# Varying a nanobody against a bacterial MarR family protein

The target is a bacterial MarR family protein. Its site combines an N-terminal strand with a C-terminal helix and nearby loops.

Target sequence: MPTEIRIKRIYEEPDSDDGHRVLVDRLWPRGMSKAVAQVDLWLKEFAPSTELRKWFHADSTDYEEFVNRYQRELEAHRSEIEQTVAAMTQPTITLVTAVKNPQRSHVPVLKQFLINLILAD

Starting nanobody: EVQLVESGGGLVKPGGSLRLSCAASGFTSINGNSAWFRQAPGKEREFVSKIETEENIYYADSVKGRFTISRDNAKNSLYLQMNSLRAEDTAVYYCARADSDSTTVFIIWGQGTLVTVSS

Predicted starting complex, target first:
């Protein structure tokens, strides 16, 4: 189980202390080569579904409902997420995203879900 | 330096009580998610109790009604009151706490305190 979780935009420079770099967006970031991104794992299945992403882009004023729907999607994949996190051997993981405003995105929701997994098990 | 230090463990007879303390220092957040875990010899570490940032409290079924988690934000301390102790409660007890800002979370573990419930 990891003991440190970082959140970075994928456009920030990679750091040797980032540990496992995990892309948590459904689509690959525009303008970013795989060599430069240094992503170790792409968890696109744990990002919001295509349907939820499109719904939220159509009306971004209802962030609370986005959070509720995404939490339900994460809970539906709980066993897969638990197995993926349990298989991580490095103490640090870095969640990377291309999202412009990470604080009003899926990333804080995923971060909290992971904290609850680590401290519940 | 960020630290959690448990204390209050010891030898107690079945039916007895102990109060565990966990003192925190060096944390950037005041009231992060905090938990007690335990590990009996030859067993995997298991969840005991959790208090979340918004004061939601959870217990493992095996300890409900006997154990009470609490915290004192002024003393930056987490507590576990253990009543009606049983032999199966014998374990090393660990506290754990999340320390978070907008971009980073650390999960900090204490070194543990031994509780022995025996005649």
């Amino acid at each position: 189980m990891p003991t440190e979780i970082r959140i970075k935009r994928i456009y920030e420079e990679p750091d040797s202390d980032d540990g496992h770099r995990v892309l948590v967006d459904r689509l690959w970031p525009r303008g970013m080569s795989k060599a430069v991104a240094q992503v170790d794992l792409w968890l696109k299945e744990f990002a919001p579904s295509t349907e939820l992403r499109k719904w939220f882009h159509a009306d971004s004023t209802d962030y609370e409902e986005f959070v509720n729907r995404y939490q339900r999607e994460l809970e539906a994949h709980r066993s897969e997420i638990e197995q993926t996190v349990a298989a991580m051997t490095q103490p640090t993981i870095t969640l990377v995203t291309a999202v412009k405003n990470p604080q009003r995105s899926h990333v804080p929701v995923l971060k909290q879900f992971l904290i609850n997994l680590i401290l519940a098990d | 330096e960020v630290q959690l230090v448990e204390s209050g463990g010891g030898l107690v007879k079945p039916g007895g009580s102990l109060r565990l303390s966990c003192a925190a220092s060096g944390f950037t957040s005041i009231n992060g998610n905090s938990a007690w875990f335990r590990q009996a010899p030859g067993k995997e570490r298991e969840f005991v109790s959790k208090i979340e940032t918004e004061e939601n409290i959870y217990y493992a079924d095996s300890v409900k009604g006997r154990f009470t988690i609490s915290r004192d934000n002024a003393k930056n301390s987490l507590y576990l009151q253990m009543n009606s102790l049983r032999a199966e409660d014998t374990a090393v007890y660990y506290c754990a706490r999340a320390d978070s800002d907008s971009t980073t979370v650390f999960i900090i573990w204490g070194q543990g305190t031994l509780v022995t419930v025996s005649s």

All structures and binding outcomes here are computed predictions, and none has been measured. Numbering runs sequentially along each chain, with no antibody scheme.

Initially, the binder's CDR3 loop lies along the target strand, with T103, V105 and I107 forming backbone hydrogen bonds to target I7, I5 and T3. Binder N33 bonds to target N116, while framework F37 and F47 meet target L119 and A120. Every replacement is made in the binder, starting from the working design, the best so far.

## N33I and S102G

Problem: Should this variant be considered a downgrade from the starting design?

Solution: Yes, a large predicted downgrade. Binder N33 and S102 originally hydrogen-bond to target N116 and Q103. The variant cannot be placed reliably, and neither replacement can be blamed alone.

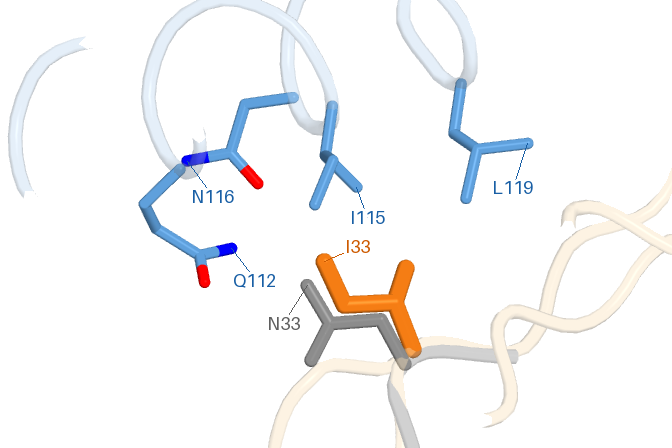
N33I near target Q112, I115, N116 and L119, with the old side chain gray, the new one orange and target residues blue. Dashes in these pictures mark polar contacts in a single prediction; a bond that most other predictions lack is treated as absent in the text.

## S34M and F106R

Problem: Does binding go up, go down or stay flat?

Solution: Far down, by prediction. Binder F106 rests against target E4, while S34 has no lasting contact. No dependable complex emerges afterward, leaving the cause open.

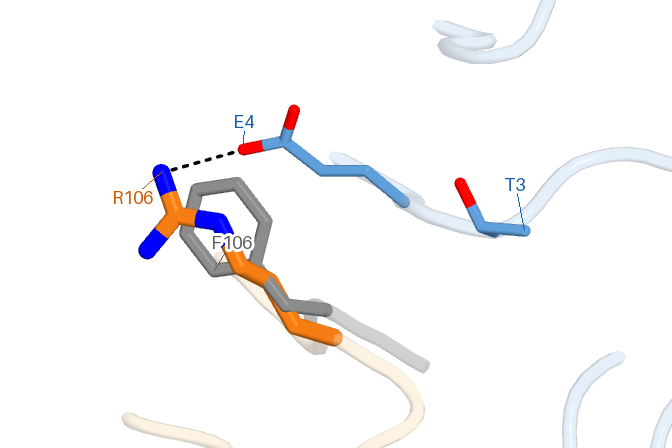
F106R beside target T3 and E4.

## F106K

Problem: How does F106K bind compared with the working design?

Solution: It is predicted to bind more tightly and is carried forward. Lysine lies against target E4 as phenylalanine does, but its positive charge probably suits that acidic neighbor better.

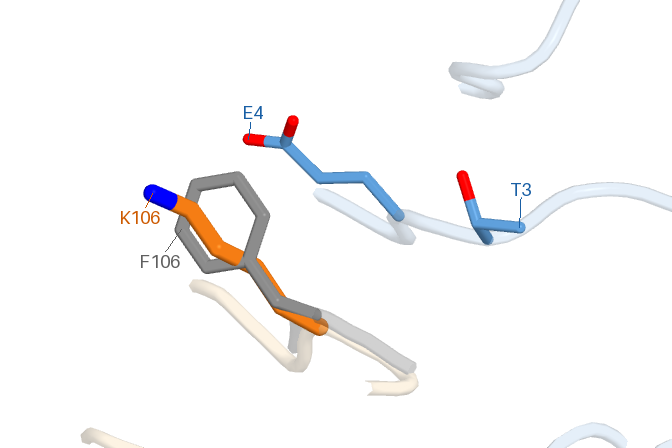
F106K beside target T3 and E4.

## K106S

Problem: Is K106S a step down?

Solution: Yes, a large predicted one. With no trustworthy pose to inspect, we can only infer that short, neutral serine cannot replace lysine's contact with target E4.

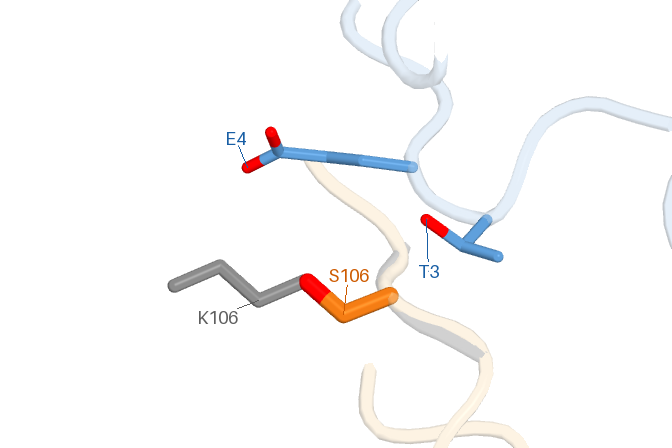
K106S beside target T3 and E4.

## I107Y

Problem: Up, down or flat: where does I107Y take binding?

Solution: Sharply down, in the model. Binder I107 nestles against target T3, I118 and L119. The variant's placement is uncertain, but tyrosine's hydroxyl may fit poorly in this largely nonpolar patch.

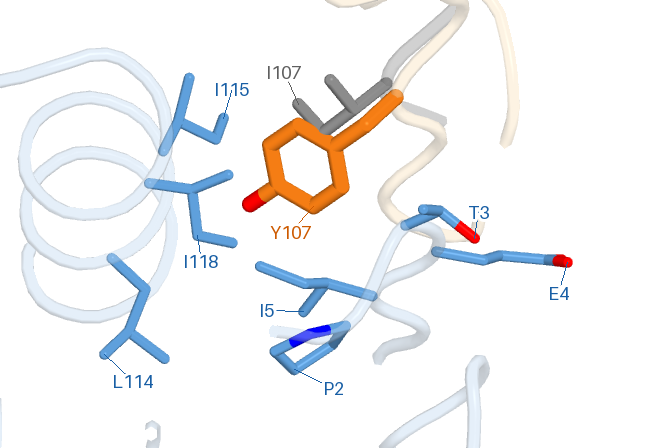
I107Y laid onto the earlier pose, near target T3, I5, I115 and I118.

## V105A

Problem: How does V105A compare with the working design?

Solution: It is expected to bind more tightly and is kept. Alanine retains the backbone bond to target I5 and contact with I115, shedding valine's packing against I5 and K111. Binder S100 gains a hydrogen bond to target K111, so the smaller side chain may let the loop settle better.

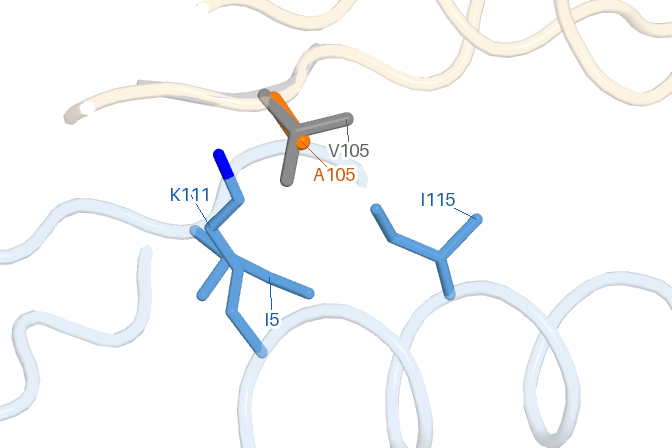
V105A among target I5, K111 and I115.

## A96W

Problem: Does A96W count as a downgrade?

Solution: Yes, a severe one by prediction. Binder A96 only grazes target L119, and the variant has no reliable placement. Tryptophan may be too bulky for the base of CDR3.

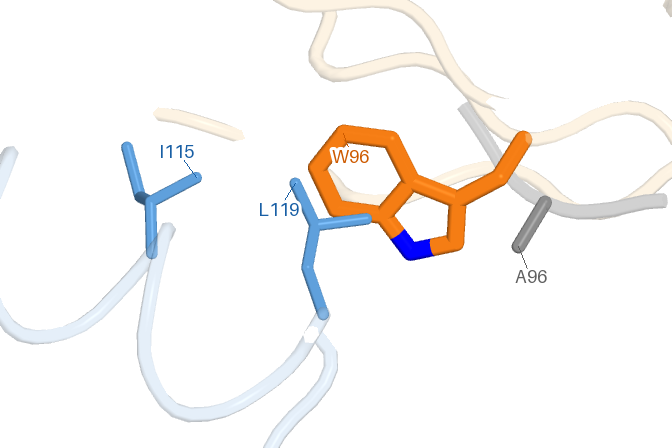
A96W near target I115 and L119.

## S100Q

Problem: Is binding up, down or flat with S100Q?

Solution: About flat, as computed, so serine stays. The longer glutamine hydrogen-bonds to target Q112 instead of K111, apparently an even trade.

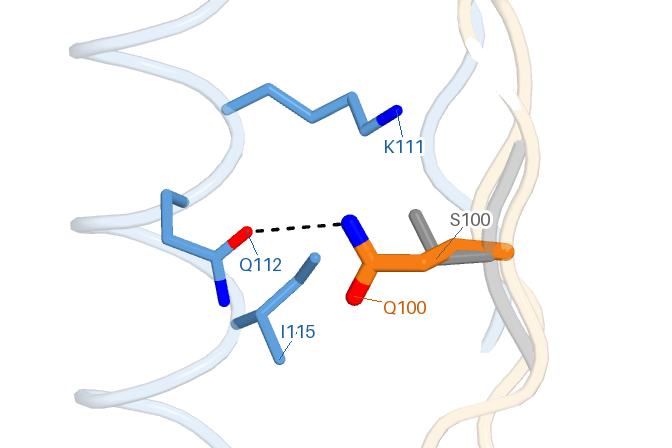
S100Q near target K111, Q112 and I115.

## E52L

Problem: How well does E52L bind relative to the working design?

Solution: More weakly, the model predicts. Binder E52, in CDR2, brushes target N116, whereas leucine finds no consistent partner. Other contacts shift too, and the bond from binder S100 to target K111 disappears. This position may prefer a polar side chain.

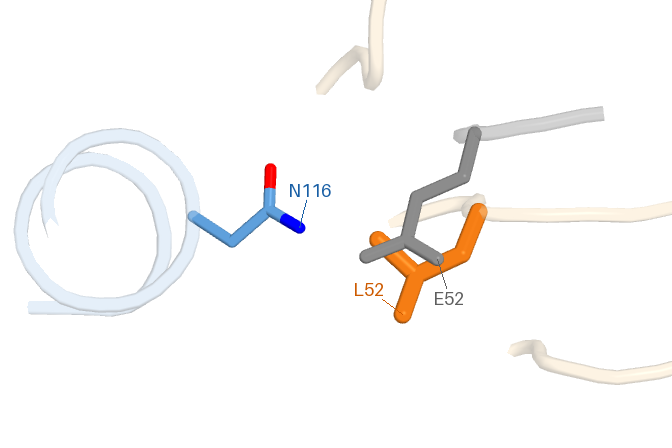
E52L beside target N116.

## T103I and A105V

Problem: Is this pair a downgrade?

Solution: Yes, a large predicted one. The backbone bonds to target I7 and I5 survive, but valine again presses against I5 and K111, and binder S100 loses its bond. That echoes the earlier valine comparison, though T103I may contribute.

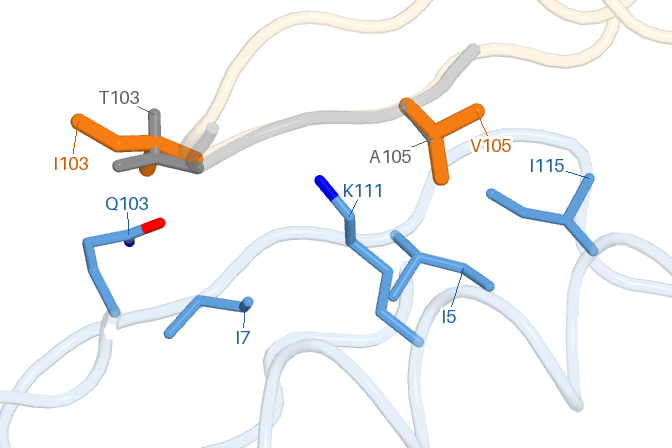
A105V and T103I with target I5, I7, Q103, K111 and I115.

## A35L

Problem: Does A35L move binding up, down or neither?

Solution: Far down, by prediction. Both side chains touch target L119, but with leucine, binder F47 loses target A120 and D121, and binder K50 loses its packing against L119. The extra bulk plausibly pushes the target's tail away.

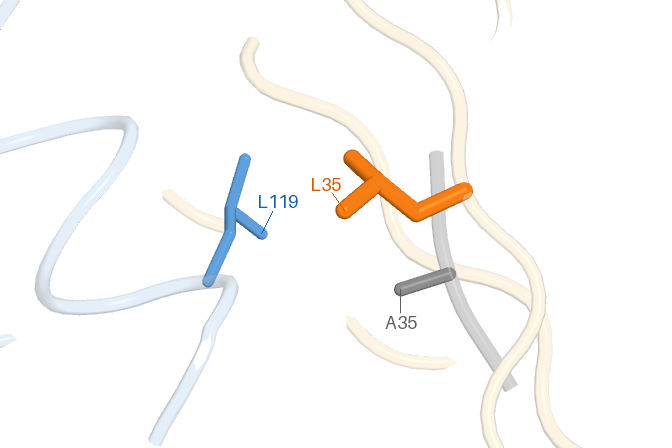
A35L beside target L119.

## E52I

Problem: How does E52I bind next to the working design?

Solution: Its predicted binding is weaker. Like leucine, isoleucine gives up the light touch on target N116, and binder S100 loses its bond to target K111. A greasy side chain again seems unsuitable.

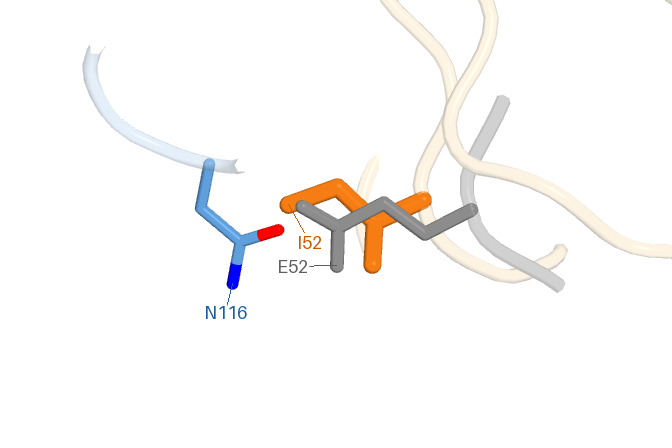
E52I beside target N116.

## A98I and T103F

Problem: Should we call this variant a downgrade?

Solution: Yes, as modelled. Binder I98 makes fuller contact with target I115 and L119 than alanine does, while F103 keeps the backbone bond to target I7 and reaches Q103. These added contacts do not explain the decline.

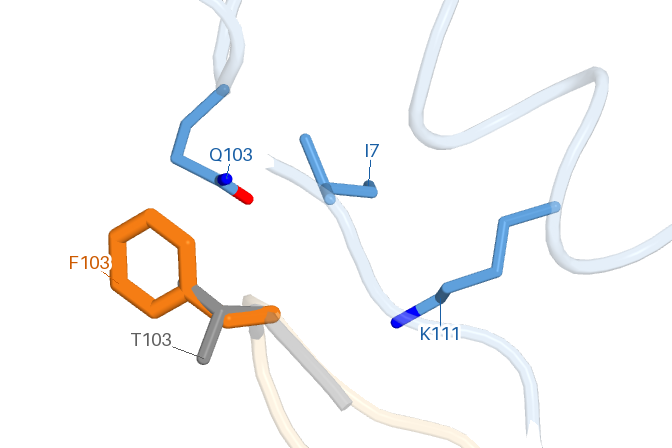
T103F near target I7, Q103 and K111.

## N33S and K106R

Problem: Up, down or flat for this pair?

Solution: Predicted binding goes up, and both replacements are kept. Binder S33 preserves the hydrogen bond to target N116 and adds one to Q112, while R106 keeps a positive charge against target E4. Binder E52 settles against target N116, although S100 loses its bond. Either replacement could drive the gain.

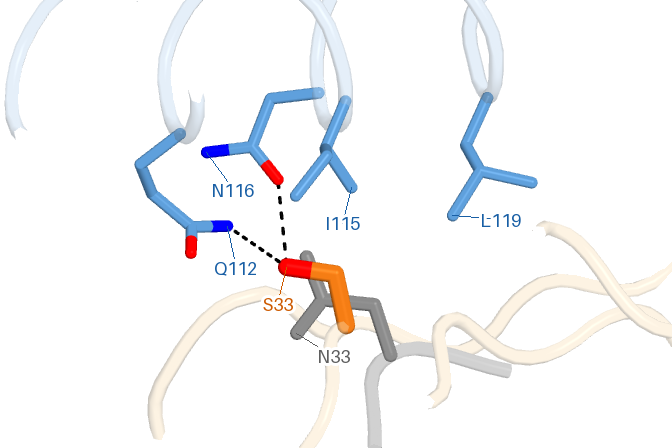
N33S near target Q112, I115, N116 and L119.

## E52W

Problem: How does E52W compare in binding?

Solution: It is predicted to bind far more weakly. Glutamate sits against target N116, whereas tryptophan only skims Q112 and N116. A large ring appears poorly matched to these polar amides.

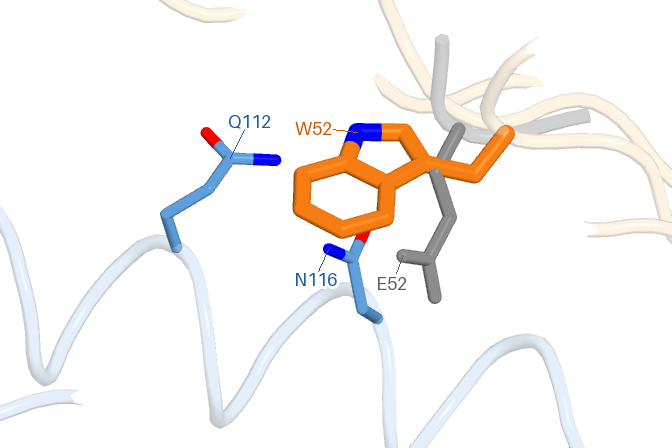
E52W near target Q112 and N116.

## S33V and S102G

Problem: Is this variant a step down?

Solution: No, essentially a lateral move by prediction, so the working design stands. Binder V33 trades hydrogen bonds to target Q112 and N116 for nonpolar contact with I115 and L119. Glycine loses a faint touch on target Q103, and binder S100 regains its bond to target K111. These shifts may cancel.

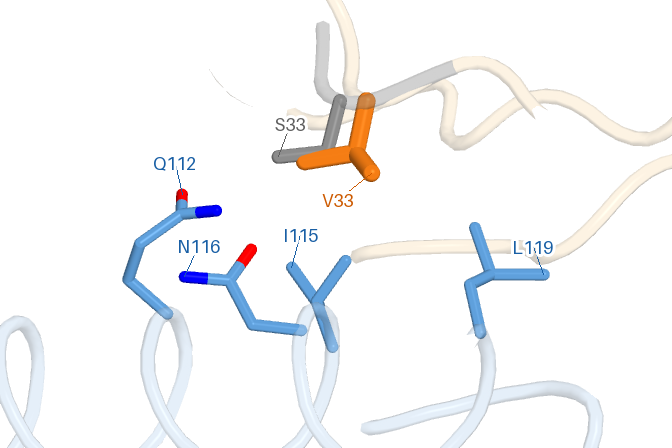
S33V near target Q112, I115, N116 and L119.

## S33T and I107F

Problem: Does binding rise, fall or stay flat?

Solution: It rises in the model, and both replacements carry forward. Binder T33 keeps serine's hydrogen bonds and also touches target L119. F107 retains isoleucine's contacts and adds target I5 and I115, bridging strand and helix. Binder S100 and T104 gain bonds to target K111, while binder A35 and A105 lose some packing. Better filling of the nonpolar surface may explain the gain, but the credit cannot be divided.

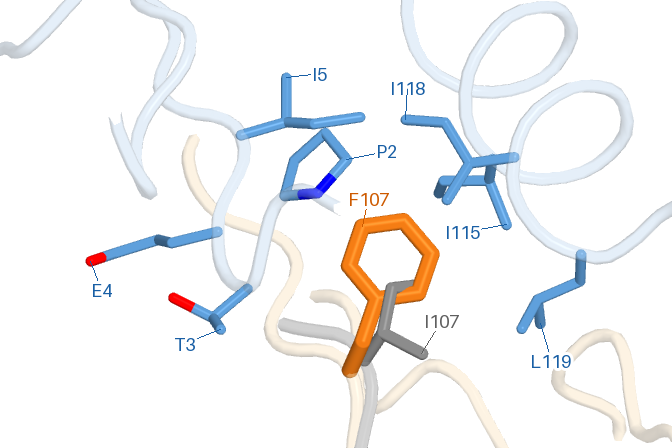
I107F among target T3, I5, I115, I118 and L119.

## A105V and F107I

Problem: How does this pair bind compared with the working design?

Solution: Far more weakly, by prediction. Binder I107 loses the ring's contacts with target I5, I115 and I118. Valine again meets target I5 and K111, and binder S100 and T104 lose their bonds to K111. Crowding at one position and underfilling at the other may both matter.

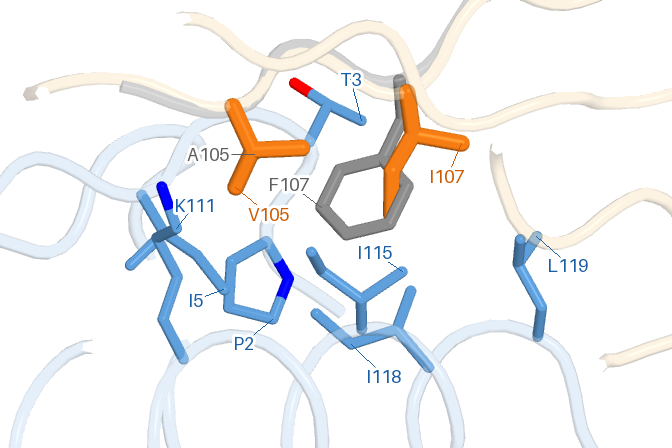
F107I and A105V among target T3, I5, K111, I115, I118 and L119.

## The resulting design

The best design is the S33T and I107F variant. It differs from the start by N33T, V105A, F106R and I107F, and is predicted to bind far better, with a confidently modelled interface.

Final sequence: EVQLVESGGGLVKPGGSLRLSCAASGFTSINGTSAWFRQAPGKEREFVSKIETEENIYYADSVKGRFTISRDNAKNSLYLQMNSLRAEDTAVYYCARADSDSTTARFIWGQGTLVTVSS

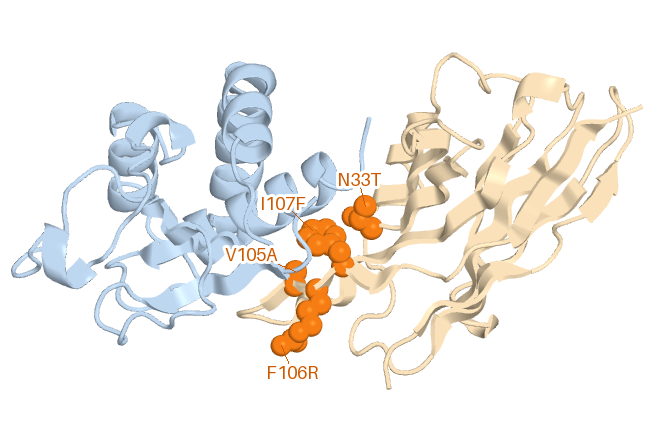
The whole final complex, with the target pale blue, the binder pale orange and side chains that differ from the start as orange spheres.

## What this target wants

The predictions favor a CDR3 whose backbone pairs with the target strand through binder positions 103, 105 and 107. Along it, they prefer small alanine at 105, a long positive side chain at 106 facing target E4, and phenylalanine at 107 between strand and helix, though that ring is tested only alongside another replacement.

Against the helix, the favored design uses threonine at binder 33 to bond with target Q112 and N116, glutamate at 52, and a polar residue at 100. Binder F37, F47 and K50 hold the target's tail around L119.

The predictions disfavor bulk at binder 35 and 96, hydrophobic replacements at 52, serine at 106 and tyrosine at 107. Larger nonpolar residues at 103 also fare poorly, though only in paired replacements. Extra contact alone does not ensure better predicted binding.